Designing a minibinder against the Stormageddonvirus head-to-tail stopper

The target is the head-to-tail stopper from Stormageddonvirus.

Target sequence: MYIRSCKGHRPPSLTEEIPMNDMMHRPEVSFPLRAIGKGEYEGTKVINGTKVVMNADKSMWAENTWSLHVWTVKADEDGYERYTLIHKSTEWSLKDCRMQAKMIATYEI

Starting binder sequence: MDRQRRAMHRFLRAHEPFFNSPELIGRVVEDDPEENLTVSEWRVIDGEDRFLVTITLGNDAPVESALIEVEQLN

The structures here are predicted, and every binding outcome is computed from them rather than measured.

1. Binder Arg5, in the first helix, forms a salt bridge with target Glu42 and rests against target Tyr83. What is your call on Arg5Lys: keep, cut, or indifferent? Prediction: Cut; modelled binding is far worse than in the starting design, and the binder has no reliable placement. Lysine preserves the charge, so arginine's longer reach and flat guanidinium group probably matter.

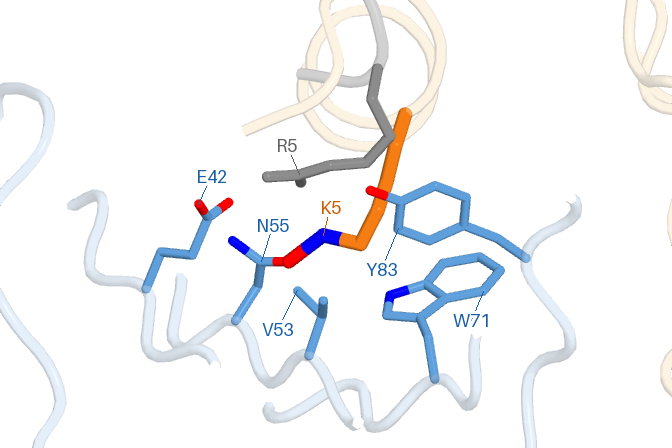
Arg5Lys, with the old side chain gray, the new one orange, and target residues including Glu42 and Tyr83 blue. Only one of the repeated predictions is pictured each time, with dashes for its possible hydrogen bonds; only those that persist from model to model count as bonds in the text.

2. Binder Glu16, in the same helix, only grazes target Lys88. Which way does affinity move with Glu16Met? Prediction: Downward, and the computed binding arrangement becomes uncertain. Such a faint original contact does not readily explain the loss.

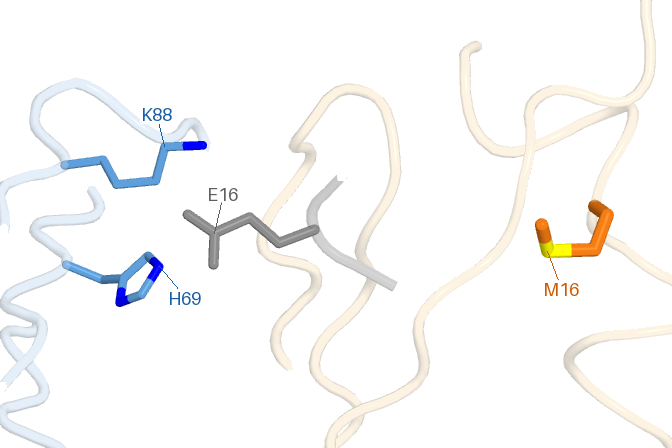
Glu16Met, laid onto the earlier design's pose, with target His69 and Lys88.

3. The binder's helical Arg6 lies against target Ile36 and Glu42, pairing with the latter's charge. Is Arg6Ile expected to increase affinity? Prediction: No; a large decrease is expected, and no dependable complex emerges. Isoleucine might suit Ile36, but it cannot form a salt bridge, and its branched shape may strain the helix.

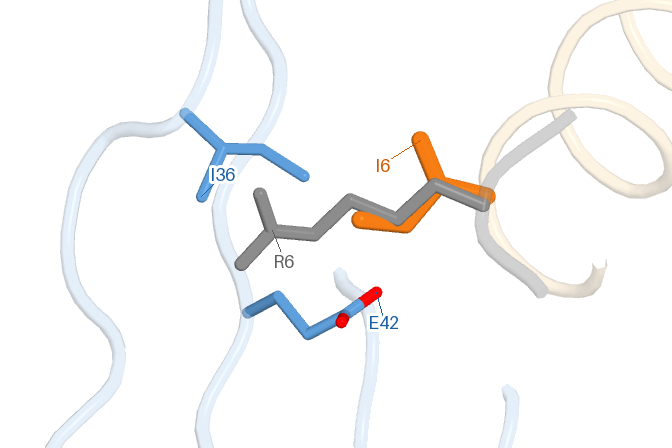
Arg6Ile with target Ile36 and Glu42.

4. Binder Arg13 reaches from the helix to form salt bridges with target Glu40 and Asp57, also pressing against Asp57. Is Arg13Lys one to keep, cut, or treat with indifference? Prediction: Cut; computed binding worsens sharply, leaving the binder's position unclear. Charge alone seems insufficient, perhaps because lysine lacks arginine's broad hydrogen-bonding tip.

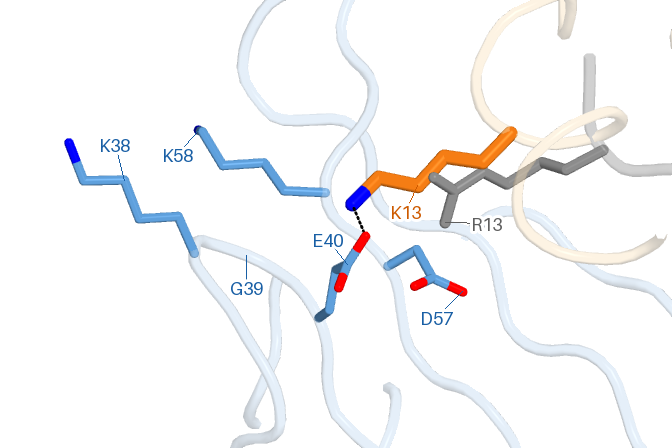
Arg13Lys with target Glu40, Asp57 and Lys58.

5. Binder Trp42, in the second strand, leans on target Tyr83. In which direction does Trp42Ala move affinity? Prediction: Downward, with no trustworthy placement in the model. Alanine's methyl group probably leaves a gap where the large ring meets the tyrosine.

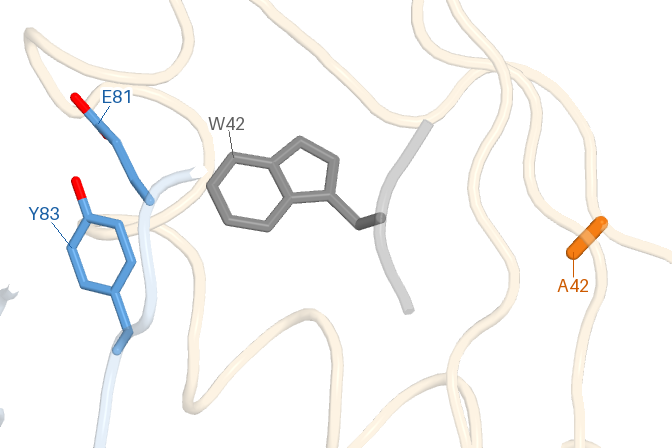
Trp42Ala, overlaid on the earlier design's pose, with target Glu81 and Tyr83.

6. Trp42Ile puts a branched hydrophobic side chain at that same binder position beside target Tyr83. Should we expect higher affinity? Prediction: No; a decrease is expected, and the complex is again uncertain. With both alanine and isoleucine falling short, the position appears to need a broad, perhaps aromatic, surface.

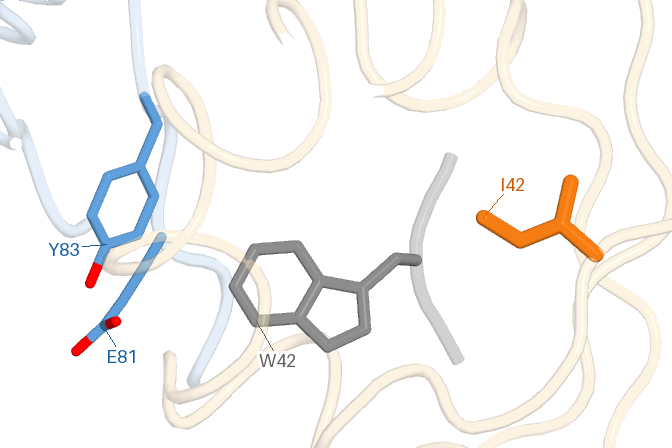
Trp42Ile, overlaid on the earlier design's pose, with target Glu81 and Tyr83.

7. Binder Arg27, in the first strand, lies against target Tyr80. What is your verdict on Arg27Pro: keep, cut, or indifferent? Prediction: Cut; modelled binding weakens, and the binder finds no clear seat. Proline lacks both arginine's reach and a backbone amide hydrogen, so it may sacrifice the tyrosine contact and distort the strand.

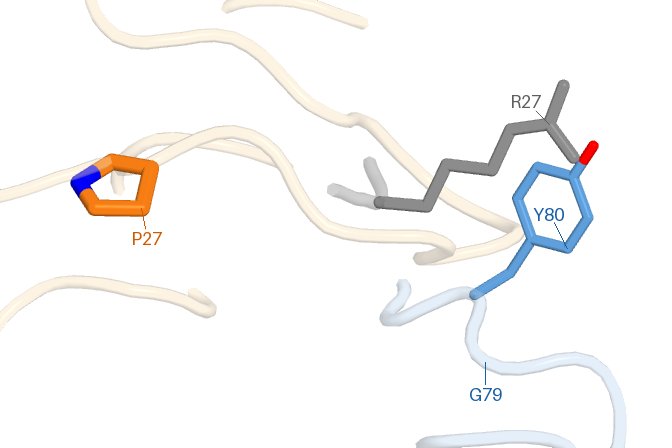
Arg27Pro, laid onto the earlier design's pose, with target Gly79 and Tyr80.

8. Next door, binder Gly26 makes a backbone-to-backbone hydrogen bond with target Glu81. Where does affinity go with Gly26Ile? Prediction: Upward, by a large computed margin. Ile26 keeps the hydrogen bond and adds packing against Glu81, while binder Arg13 loses its salt bridge to target Glu40. Isoleucine favors strands far more than flexible glycine does, so it probably steadies the pairing with the target's strand as well as adding surface. This becomes the best design so far, and Ile26 is carried forward.

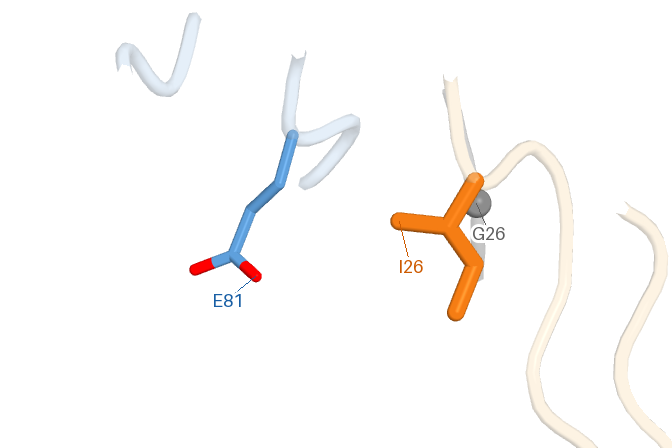
Gly26Ile with target Glu81.

9. In the helix, binder His9 nestles against target Asn55 and His69 and hydrogen-bonds to target Asp57. Is His9Arg expected to raise affinity? Prediction: No; a large drop is expected. Arg9 still meets Asn55 and forms a salt bridge with Asp57, but leaves His69, and binder Ile26 loses its packing on target Glu81. Binder Arg6 and Arg13 gain salt bridges to target Glu40, and binder Glu23 gains a hydrogen bond to target Thr84. Histidine's compact fit appears to be worth more than these added polar contacts.

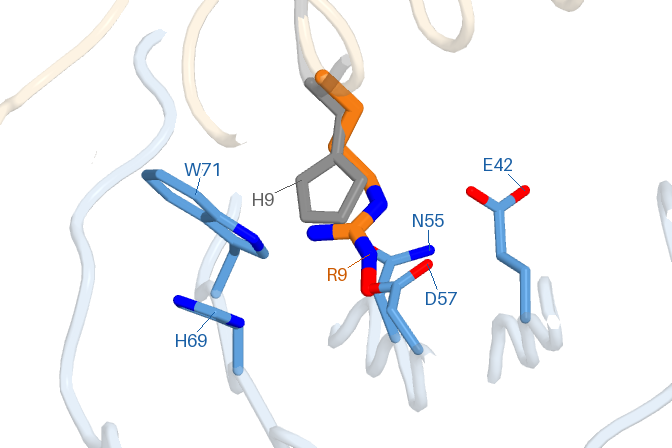
His9Arg with target Asn55, Asp57 and His69.

10. In the best design so far, binder Glu16 forms a salt bridge with target Lys88. How would you call Glu16Met in this setting: keep, cut, or indifferent? Prediction: Indifferent; modelled binding is about level, and Glu16 stays. Methionine only brushes target His69, Leu85 and Lys88, so the salt bridge seems dispensable. The same replacement hurts in round 2; perhaps Ile26 makes the interface more tolerant.

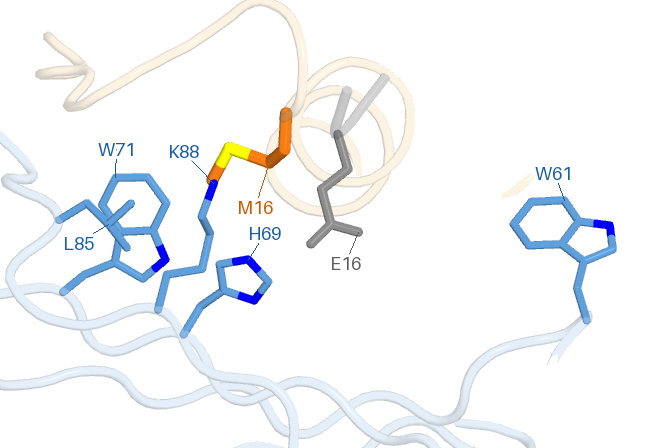
Glu16Met with target His69, Leu85 and Lys88.

11. Binder Glu23, in the first strand, forms a salt bridge with target Arg82 and sits against target Thr84. Which way does Glu23Leu shift affinity? Prediction: Nowhere much; computed affinity stays put, and the replacement is not adopted. Leucine skims target Arg82, Tyr83 and Thr84, while binder Arg13 regains its salt bridge to target Glu40. The charge pair with Arg82 may contribute little, or its loss may be offset.

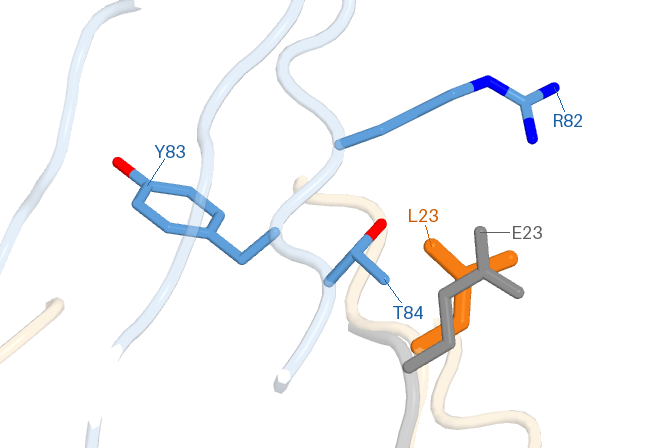
Glu23Leu with target Arg82, Tyr83 and Thr84.

12. On the same strand, binder Ile25 rests on target Arg82. Is a gain in affinity expected from Ile25Arg? Prediction: No; a steep fall is expected, with no credible bound arrangement. The likely cause is a positive charge placed beside another, together with the loss of a strand-favoring residue.

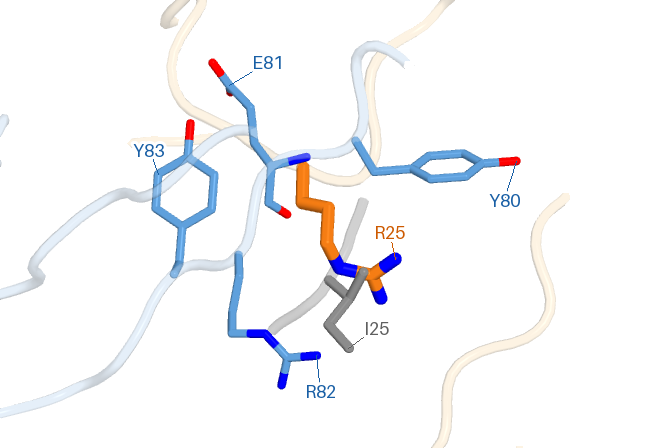
Ile25Arg, overlaid on the earlier design's pose, with target Tyr80 through Tyr83.

13. Binder Arg13 now packs against target Asp57 and pairs with its charge. Keep, cut, or indifferent for Arg13Ser? Prediction: Cut; predicted binding worsens. Serine scarcely reaches Asp57. Taken with the lysine in round 4, this suggests that the acidic patch favors arginine's particular length and shape.

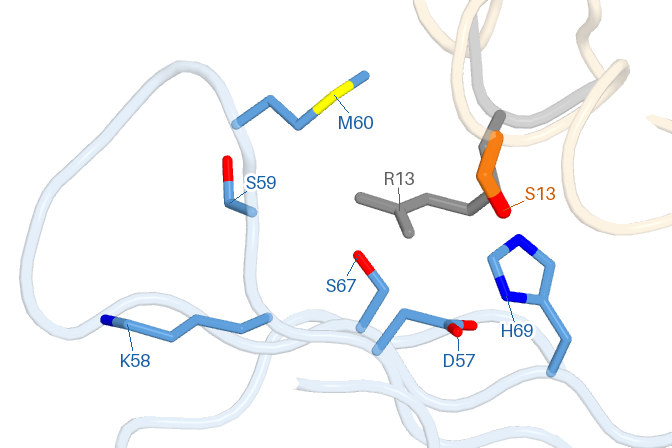
Arg13Ser with target Asp57, Lys58 and His69.

14. Binder Glu23 still has its salt bridge to target Arg82 and its contact with target Thr84. In which direction does affinity move with Glu23Thr? Prediction: Upward in the model. Thr23 packs against Arg82, and binder Arg13 recovers its salt bridge to target Glu40. That bridge also returns with leucine, without benefit, so threonine's compact, strand-favoring shape is the likelier explanation. Thr23 joins Ile26 in the best design so far.

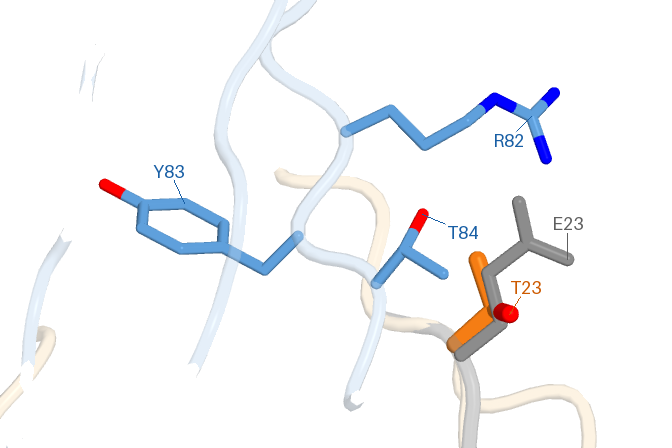
Glu23Thr with target Arg82, Tyr83 and Thr84.

15. Binder Val63 sits in a loop with no lasting contact with the target. Is Val63Leu expected to increase affinity? Prediction: No; essentially no change is expected, and Val63 stays. Leucine does not engage the target either, and the loop presumably accommodates both side chains.

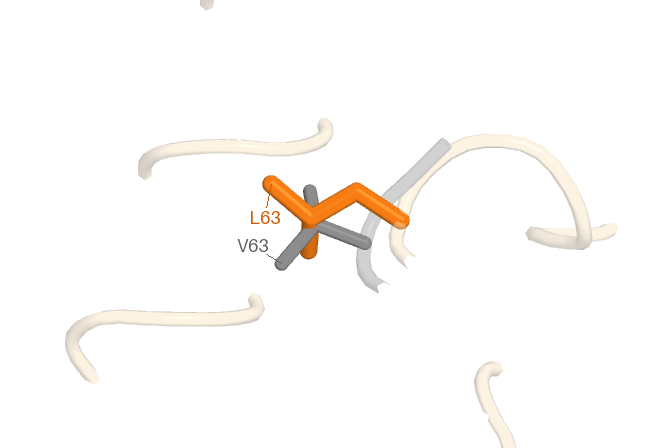
Val63Leu, with no target residue close enough to draw.

16. Binder Arg43, in the second strand, has no consistent contact with the target. What is your call on Arg43Lys: keep, cut, or indifferent? Prediction: Cut; computed binding is far worse, and the binder can no longer be placed reliably. Interface contacts do not explain this, though Arg43 might support the binder's own fold.

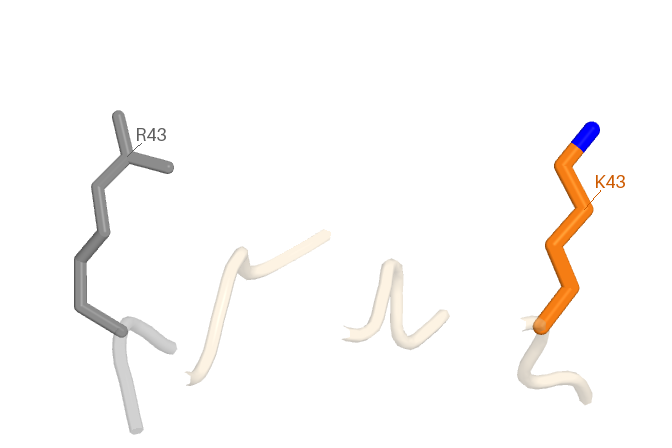
Arg43Lys, laid onto the earlier design's pose, with no target residue close enough to draw.

The best design overall carries Glu23Thr and Gly26Ile. Its interface is predicted with confidence, and its computed binding is far better than that of the starting design.

Final binder sequence: MDRQRRAMHRFLRAHEPFFNSPTLIIRVVEDDPEENLTVSEWRVIDGEDRFLVTITLGNDAPVESALIEVEQLN

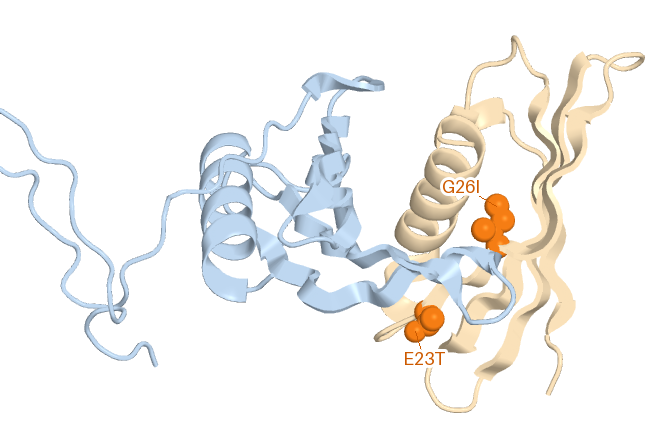
The whole final complex, with the target pale blue, the binder pale orange, and the side chains from Glu23Thr and Gly26Ile as orange spheres.

The predictions favor a binder that meets this target's strands with both a strand and a helix. Along the strand, binder Leu24 and Ile26 pair with the backbone of target Tyr83 and Glu81. Side chains that branch close to the backbone suit this stretch: Thr23 and Ile25 against target Arg82, and Ile26 against target Glu81. The target's aromatic residues favor bulky partners, with binder Leu12 and Leu24 covering Trp71, binder Leu24 and Trp42 meeting Tyr83, and binder Arg27 lying on Tyr80.

On the helix, the predictions favor arginine at binder positions 5, 6 and 13, facing target Glu42, Glu40 and Asp57, and a compact histidine at position 9 beside target Asn55 and His69. They argue against shortening those arginines, putting arginine at 9 or 25, shrinking Trp42, or placing proline at 27, and they favor retaining Arg43 even without a steady target contact. Fit and strand preference appear to be better guides to predicted affinity here than simply adding salt bridges.